Side-chain replacements in a minibinder against a metagenomic tail protein

The target is a tail protein from metagenomes, or possibly one domain of it: MMDRKQADRIIALLERIADTYPAREDIQFFTPDTDTVPAGTALTVTFTLRRDFEIVITELYCDTRANCSYYWIFGGVKYELNEVAFSHGKRLREGGDWNIILRISNTGTTDVEVGYYLKGWARRKG

The starting binder had this sequence: VFIRNKEFERQVRKLGRILLKDNEDKDELASLVISAVRLGDDNEEYYNYVRRKHREAGVSEEVLEELLKIAREIYAKLEAEEAAEENQ

Here is the predicted structure of the unmutated complex.
């Protein structure tokens, strides 16, 4: 039999696991799209979050194209996309997190078609 | 979970390129305006955030209010067009 301290640690771990994984009532989301980034310009894509949800992003994706670069902004912070794998997802905090922005720059001489998406799950606050 | 309208984003971005022409942050500032319109007038916490970010970037309140005014008109027009086209 486990002692009480060990049981408490296991319960806390299980609660953390339950908090980090989607529950049955959570909303899965997937936002695939494509756009053209004209030569020598940038495209900014804006995902506006409804206030009554908190979300966990499990995947950020943007095509890799020659002469193009991109980054994401969320929570007011830039994220370089070579680090897009979140082992347990990236939770956006309640309040102050109203949108997710993708910026794609094309420094080349030809227009480039770029695909992108967000994946994750959302939980209603309260 | 997310509010998105690609044509709305495109039109507001063009607007930002006109009204914020020389500002390095014009595309990011336009994204804040897009979200402010999408979230509606009763989200004062977000509106104050948008005002602060524009002020920090050197955009006058007069220019920001013009951006918001026109963006709201674009949003209303596009929603009306979409509803008319999708009706039974």
């Amino acid at each position: 039999m486990m002692d009480r301290k060990q049981a408490d640690r296991i319960i806390a771990l299980l609660e953390r696991i339950a908090d980090t994984y989607p529950a049955r009532e959570d909303i899965q989301f997937f936002t695939p799209d494509t756009d053209t980034v004209p030569a020598g310009t940038a495209l900014t894509v804006t995902f506006t979050l409804r206030r009554d949800f908190e979300i966990v992003i499990t995947e950020l994706y943007c095509d890799t194209r020659a002469n193009c670069s991109y980054y994401w902004i969320f929570g007011g912070v830039k994220y370089e996309l070579n680090e897009v794998a979140f082992s347990h997802g990236k939770r956006l905090r309640e309040g102050g997190d109203w949108n997710i922005i993708l910026r794609i720059s094309n420094t080349g001489t030809t227009d480039v078609e770029v695909g992108y998406y967000l994946k994750g799950w959302a939980r209603r606050k309260g | 979970v997310f509010i998105r309208n690609k044509e709305f984003e495109r039109q507001v971005r063009k607007l930002g390129r006109i009204l914020l022409k020389d500002n390095e942050d014009k595309d990011e500032l336009a994204s804040l305006v897009i979200s402010a319109v999408r979230l509606g007038d009763d989200n004062e916490e977000y509106y104050n955030y948008v005002r602060r970010k524009h002020r920090e970037a050197g955009v006058s309140e007069e220019v920001l209010e013009e951006l918001l005014k026109i963006a709201r008109e674009i949003y209303a027009k596009l929603e009306a067009e979409e509803a008319a086209e999708e009706n039974q």

All structures and binding changes here were predicted by computer, and none was measured in the lab.

1. The first variant had phenylalanine in place of the binder's Tyr46, and it ranked about level with the starting design, which remained the baseline. The ring still lay against the target's Trp98 and Asn99 but could no longer hydrogen bond to Asn99. That suggested the hydroxyl contributed little.

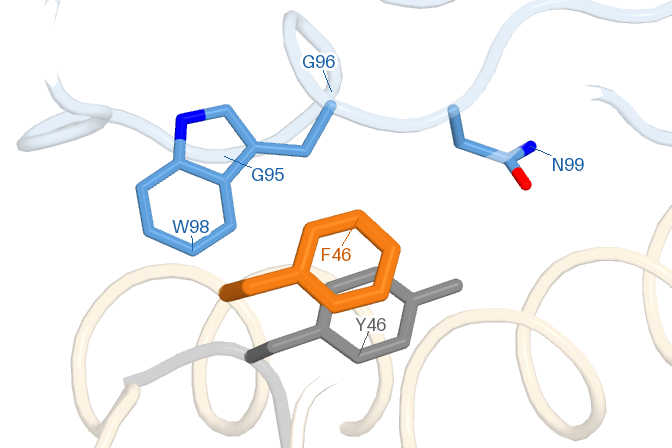
Phenylalanine (orange, new) in place of the binder's Tyr46 (gray, old), with target residues Trp98 and Asn99 in blue. Only one of the repeated predictions is pictured each time, with dashes for its possible hydrogen bonds; the text counts only contacts that most of the models share.

2. With valine in place of Ile3, asparagine in place of Lys6 and arginine in place of Glu45, the binder was predicted to bind far more weakly. Val3 kept its backbone hydrogen bond to the target's Thr48 but stopped packing against it. Asn6, short and neutral, lost lysine's salt bridges to the target's Asp33 and Asp35 and its bond to the Thr34 backbone. Arg45 gave up contact with the target's Trp98. Leaving the acidic patch unpaired was a plausible cause, though not an isolated one.

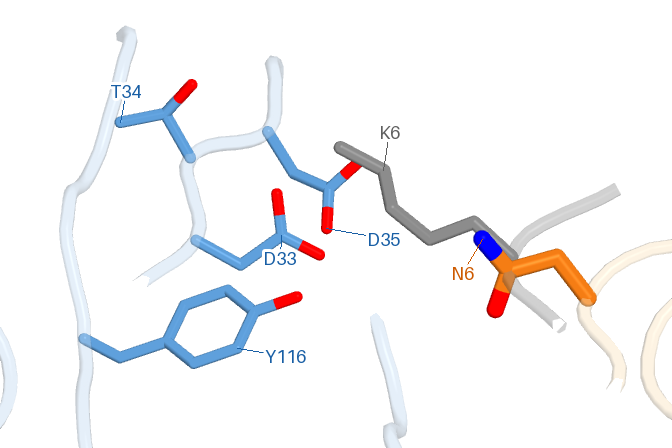
Asparagine in place of Lys6, near the target's Asp33, Thr34 and Asp35.

3. Proline in place of Leu39, in the binder's second helix, ranked lower. Leucine had rested on the target's Thr48 and Trp98, whereas proline made no lasting contact, and the binder's Arg38 also lost its hydrogen bonds to the target's Thr46 and Thr48. New bonds elsewhere did not compensate. Lost packing and proline's strain on a helix may both have mattered.

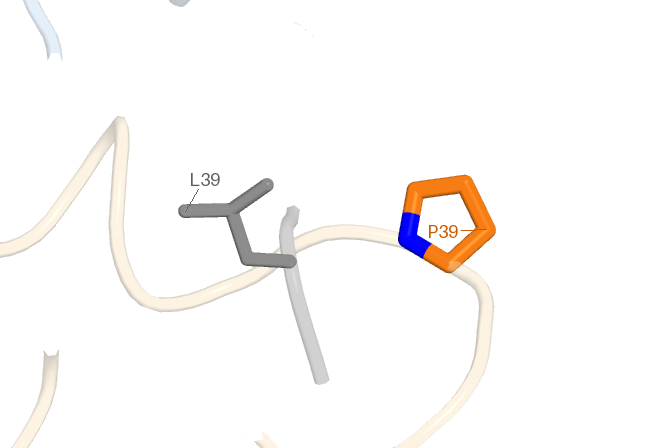
Proline in place of Leu39, with the old binder laid onto the new pose and no target residue near enough to draw.

4. Proline in place of Glu9, glutamate in place of Arg13 and aspartate in place of Glu28 together ranked far lower. The first two original residues had hydrogen bonded from the binder's first helix to the backbone of the target's Thr46 and Thr44, while Glu28 had touched the target's Ile73. The variant could not be placed reliably, so there were no new contacts to help separate the effects.

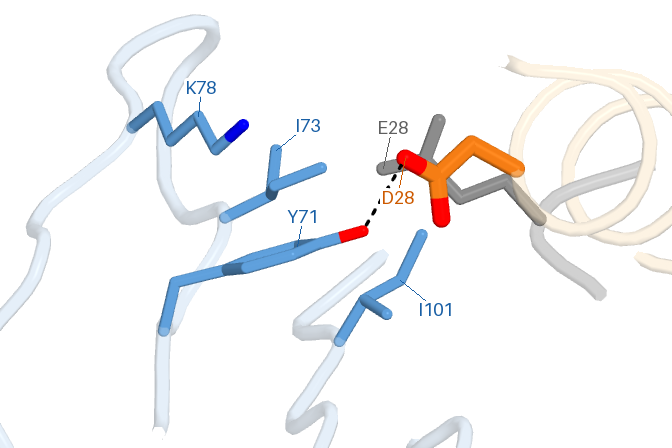
Aspartate in place of Glu28, with the target's Tyr71, Ile73, Lys78 and Ile101.

5. This variant carried threonine in place of Ile3, aspartate in place of Glu28 and tyrosine in place of Glu45, and was predicted to bind much more weakly. Its position on the target was uncertain. Threonine offered less nonpolar surface where Ile3 had met the target's Thr48 and Arg50, aspartate had less reach toward Ile73, and tyrosine added bulk beside Trp98. Any of these could have contributed.

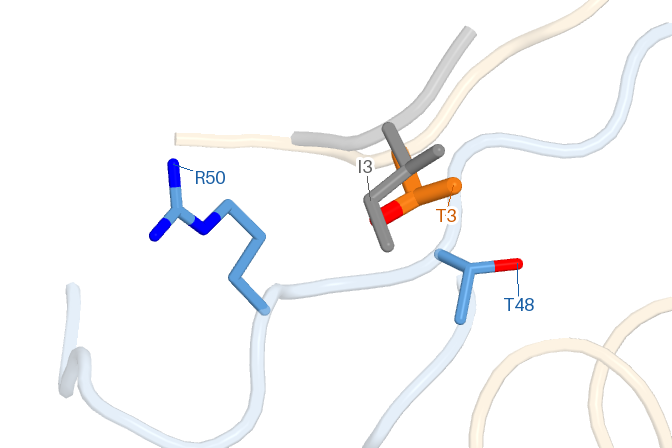
Threonine in place of Ile3, beside the target's Thr48 and Arg50.

6. A large drop in rank came with lysine in place of Glu9, tyrosine in place of Asp27 and alanine in place of Ser31. No dependable complex emerged. The replacements removed the side chains behind two hydrogen bonds to the target's Thr46 and a salt bridge to its Arg103, too much at once to assign blame.

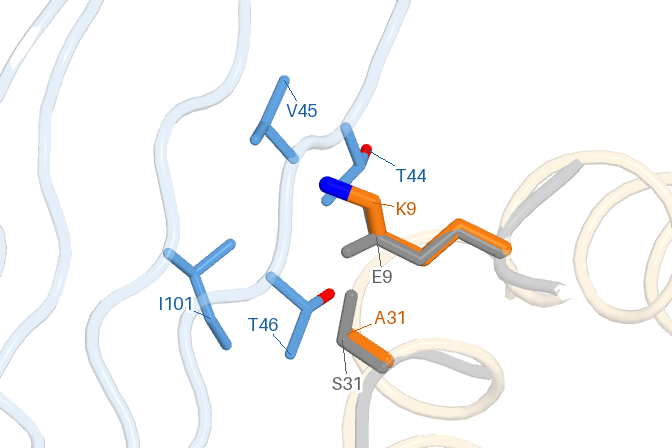
Lysine in place of Glu9 and alanine in place of Ser31, laid onto the earlier pose near the target's Thr44, Thr46 and Ile101.

7. Glycine in place of Ser31, on its own, was predicted to bind more weakly. Serine had hydrogen bonded to the target's Thr46 and nestled against Ile101, and glycine only grazed them. The small polar side chain seemed useful, although glycine may also have loosened the helix.

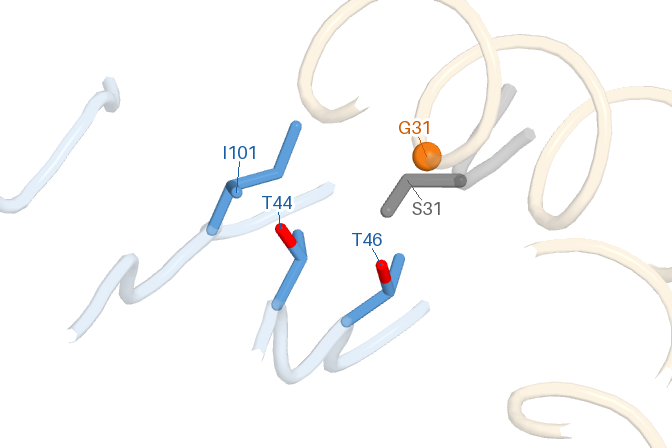
Glycine in place of Ser31, facing the target's Thr44, Thr46 and Ile101.

8. Tyrosine in place of Glu9 ranked far below the baseline. Glutamate had lain against the target's Thr46 and hydrogen bonded to its backbone, while the variant had no well-defined binding position. A rigid ring probably could not reproduce that fit against the strand.

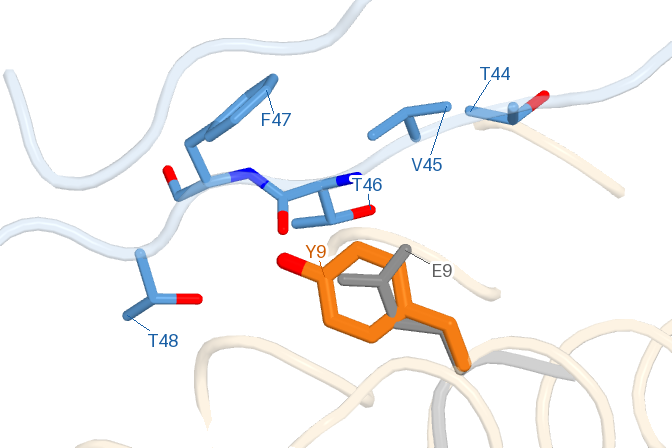
Tyrosine in place of Glu9, laid onto the earlier pose along the target's Thr44 to Thr48.

9. With glutamate in place of Ser35, predicted binding was far weaker. Serine had fitted against the target's Thr48 and Asn99, hydrogen bonding to both. The variant's placement was unreliable, but a longer, charged side chain was likely too much for this close contact.

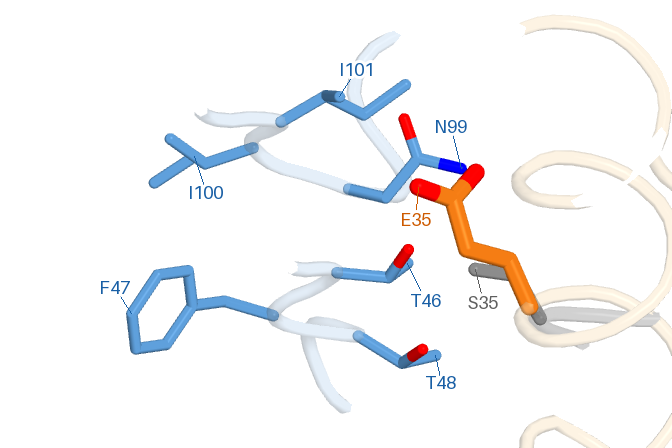
Glutamate in place of Ser35, laid onto the earlier pose near the target's Thr48 and Asn99.

10. Glutamine in place of Val1, glutamine in place of Arg38 and alanine in place of Asn43 gave a variant predicted to bind more tightly, and it became the baseline. Gln1 kept the backbone bond to the target's Arg50 and the contact with Ala122, and also reached Phe53. Gln38 still bonded to the target's Thr48, though not to the Thr46 backbone. Position 43 hardly met the target either way. Extra packing, or less positive charge near the target's arginines, may have helped, but no single replacement could be credited.

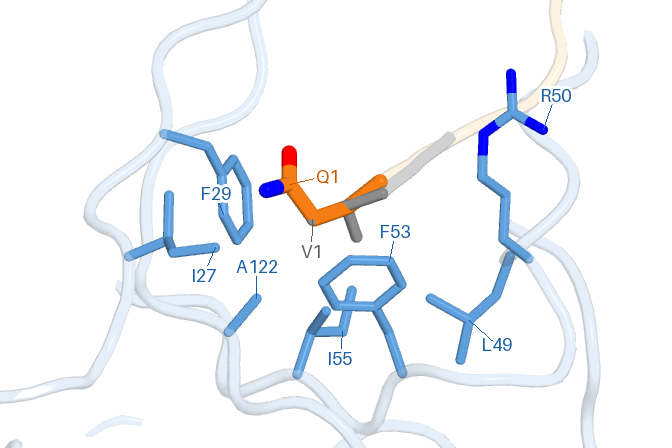
Glutamine in place of Val1, near the target's Arg50, Phe53 and Ala122.

11. Asparagine in place of Ser31 ranked much lower. Serine's fit against the target's Thr46 and Ile101 gave way to a complex that could not be modelled with confidence. Since asparagine can also hydrogen bond, its size or shape was the likelier problem. Taken with the glycine result, this pointed to a need for a side chain both small and polar.

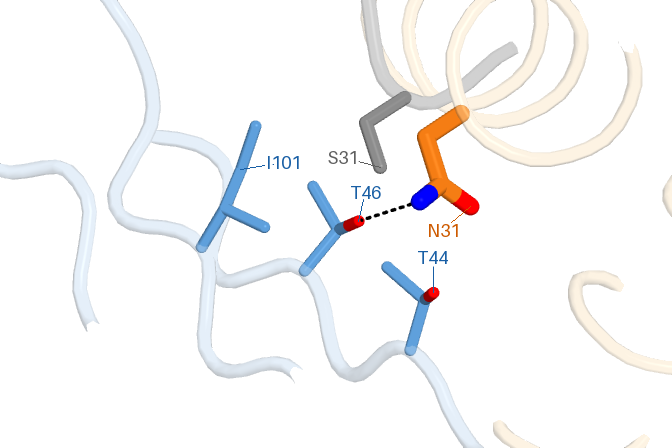
Asparagine in place of Ser31, facing the target's Thr44, Thr46 and Ile101.

12. The variant with glutamine in place of Glu9, arginine in place of Glu28 and lysine in place of Leu39 was predicted to bind far more weakly. The contacts did not explain this. Gln9 kept its bond to the target's Thr46, Arg28 still touched Ile73, and Lys39 stayed on Thr48 and Trp98, trading packing on Arg51 for a bond to the Leu49 backbone. All three replacements made the binder more positive, which may have been unfavorable near the target's Arg51 and Lys78.

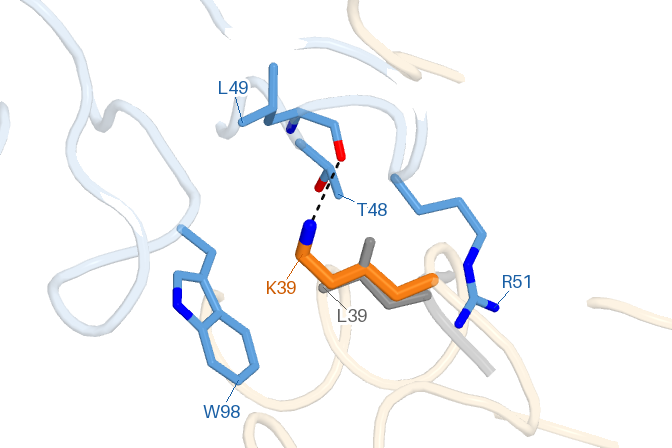
Lysine in place of Leu39, among the target's Thr48, Leu49, Arg51 and Trp98.

13. Isoleucine in place of Arg13 ranked higher and was carried forward as the new baseline. It kept the packing on the target's Thr44 while giving up arginine's hydrogen bonds to Thr44 and Thr46. Elsewhere, the binder's Ser31 gained bonds to the target's Asn99 and its Arg17 bonded to the Ala42 backbone, although Lys6 lost a salt bridge and Tyr46 a hydrogen bond. A shorter, uncharged side chain may have let the helices settle better.

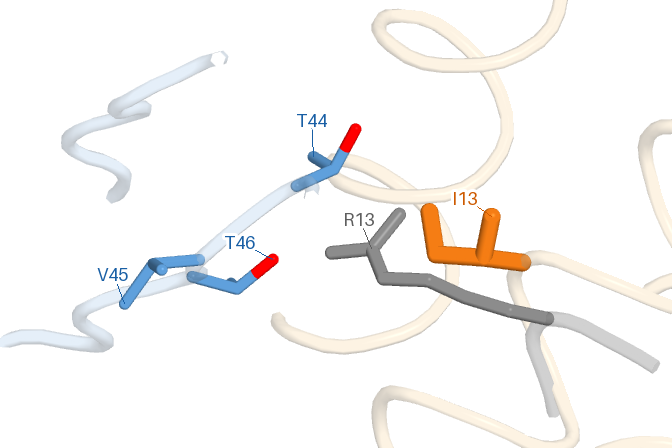
Isoleucine in place of Arg13, beside the target's Thr44, Val45 and Thr46.

14. Isoleucine in place of Glu9, glutamate in place of Asp27 and tryptophan in place of Tyr46 ranked far lower, with no trustworthy binding arrangement. Isoleucine lacked a group to bond to the target's Thr46 backbone, glutamate lengthened the partner of Arg103, and tryptophan enlarged the ring against Gly96, Trp98 and Asn99. Position 9 was a suspect, given the tyrosine result, but the effects were not separated.

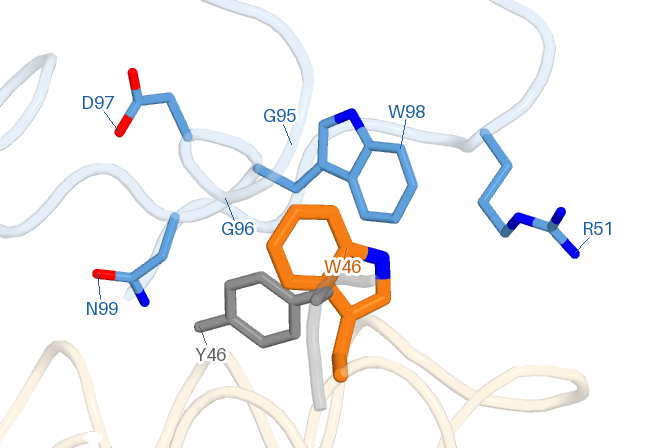
Tryptophan in place of Tyr46, laid onto the earlier pose near the target's Gly96, Trp98 and Asn99.

15. Arginine in place of Glu45 left the rank essentially unchanged and was not kept. Glutamate had touched the target's Gly95, while arginine found no consistent partner. This position in the third helix looked peripheral, suggesting that the drop in variant 2 came mainly from position 3 or 6, although the baseline had since changed.

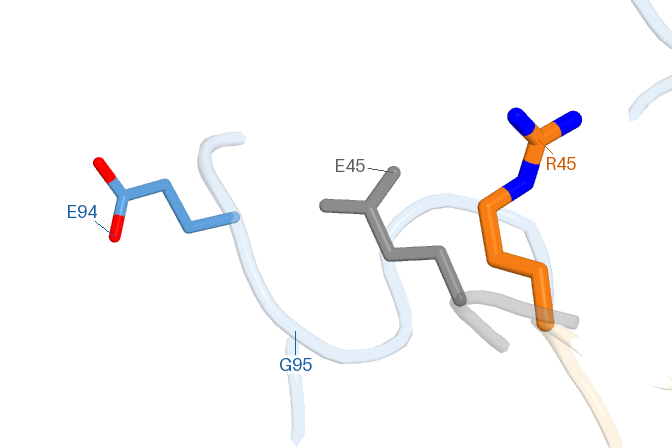
Arginine in place of Glu45, near the target's Glu94 and Gly95.

16. Predicted binding was much weaker with proline in place of Ser35. Proline still lay against the target's Thr48 and Asn99 but bonded to neither, and the binder's Ser31, one turn away, lost its bonds to the target's Thr46 and Asn99. The missing hydroxyl and a disturbed helix probably both contributed.

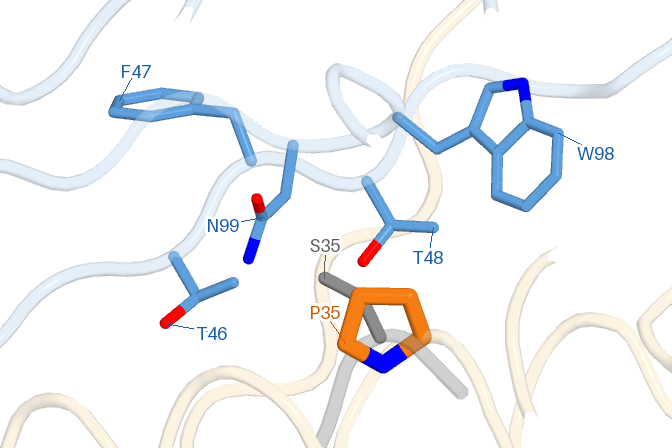
Proline in place of Ser35, against the target's Thr48 and Asn99.

17. Valine in place of Arg4, in the binder's N-terminal loop, ranked lower. It still touched the target's Phe47 but lost the salt bridge to Asp33 and a bond to the Thr46 backbone. The binder's Lys6 regained its pairing with the target's Asp35, yet packing alone apparently could not stand in for arginine's reach and charge.

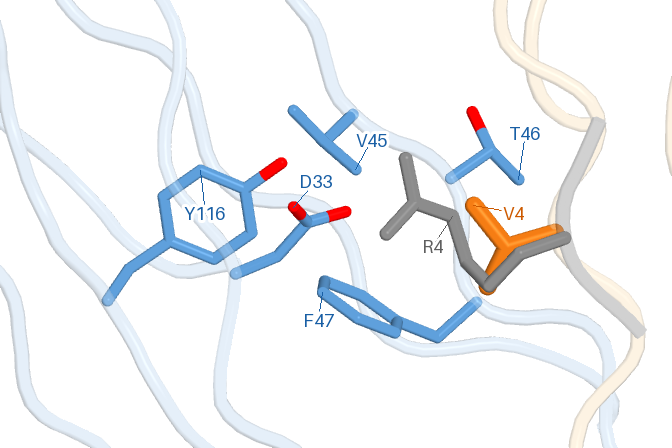
Valine in place of Arg4, near the target's Asp33, Thr46 and Phe47.

18. Glycine in place of Ser35 was predicted to bind far more weakly. It merely brushed the target's Thr48 and Asn99, and the binder's Glu9 and Ser31 lost bonds to the target's Thr46 and Asn99, respectively, despite some gains elsewhere. With larger, cyclic and absent side chains all ranking far lower, serine's size and hydroxyl both appeared important.

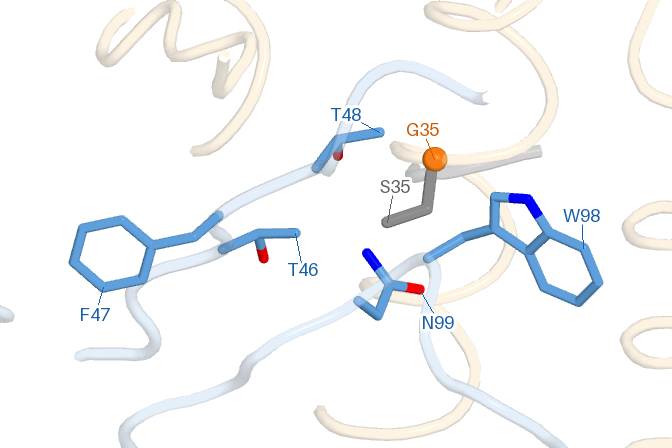
Glycine in place of Ser35, facing the target's Thr48 and Asn99.

19. Glutamine in place of Ile13, alanine in place of Ile18 and asparagine in place of Ala43 ranked about the same, so the baseline stood. Gln13 rested on the target's Thr44 as isoleucine had, position 18 stayed off the interface, and position 43 remained at its fringe. Unless the effects cancelled, position 13 did not need a strictly hydrophobic residue, and Ala43 had added little.

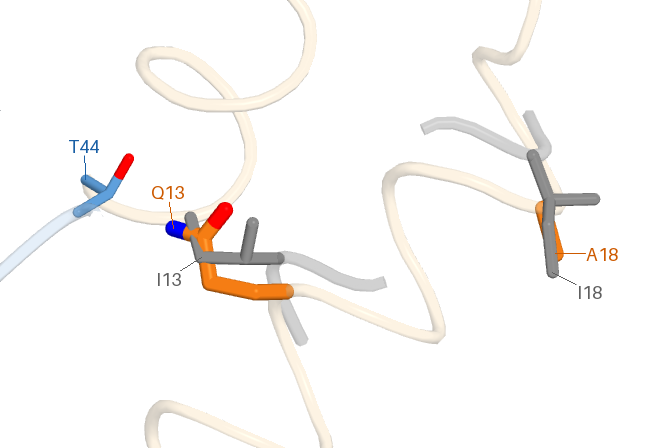
Glutamine in place of Ile13 and alanine in place of Ile18, with the target's Thr44.

The best design overall was variant 13, with glutamine in place of Val1 and Arg38, isoleucine in place of Arg13, and alanine in place of Asn43. It ranked far above the start and had a confidently predicted interface.

Its sequence was: QFIRNKEFERQVIKLGRILLKDNEDKDELASLVISAVQLGDDAEEYYNYVRRKHREAGVSEEVLEELLKIAREIYAKLEAEEAAEENQ

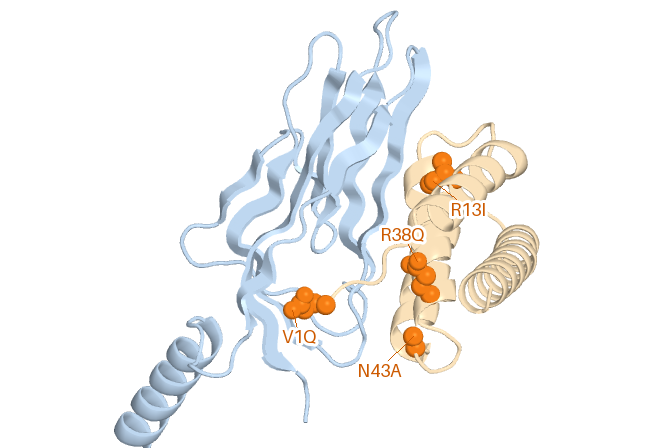
The final complex, with the target in pale blue, the binder in pale orange and the side chains that differ from the start as orange spheres.

The predictions favored a binder that followed the target's strand from Thr44 to Thr48. At the binder's N-terminus, residues 1 and 3 made backbone bonds to the target's Arg50 and Thr48, and Phe2, never varied, sat among the target's Phe29, Phe47, Ile55, Ile100 and Leu118. The target's Asp33 appeared to want long basic partners, supplied by Arg4 and Lys6, though only Arg4 was tested alone. In the first helix, the predictions favored glutamate at 9 against the target's Thr46, and an uncharged, medium-sized residue at 13 over Thr44.

In the second helix, they favored serines at 31 and 35, bonding to the target's Thr46, Thr48 and Asn99, and leucine at 39 against Trp98. Every variant that altered the binder's Asp27 or Glu28, which finally paired with the target's Arg103 and Lys78, ranked far lower, but always alongside other replacements. Binder positions 43 and 45 seemed tolerant, and the hydroxyl of Tyr46 dispensable. The predictions argued against proline in the contacting helices, glycine or larger residues at the two serines, a bulky ring at 9, and, more tentatively, added positive charge facing the target's basic residues.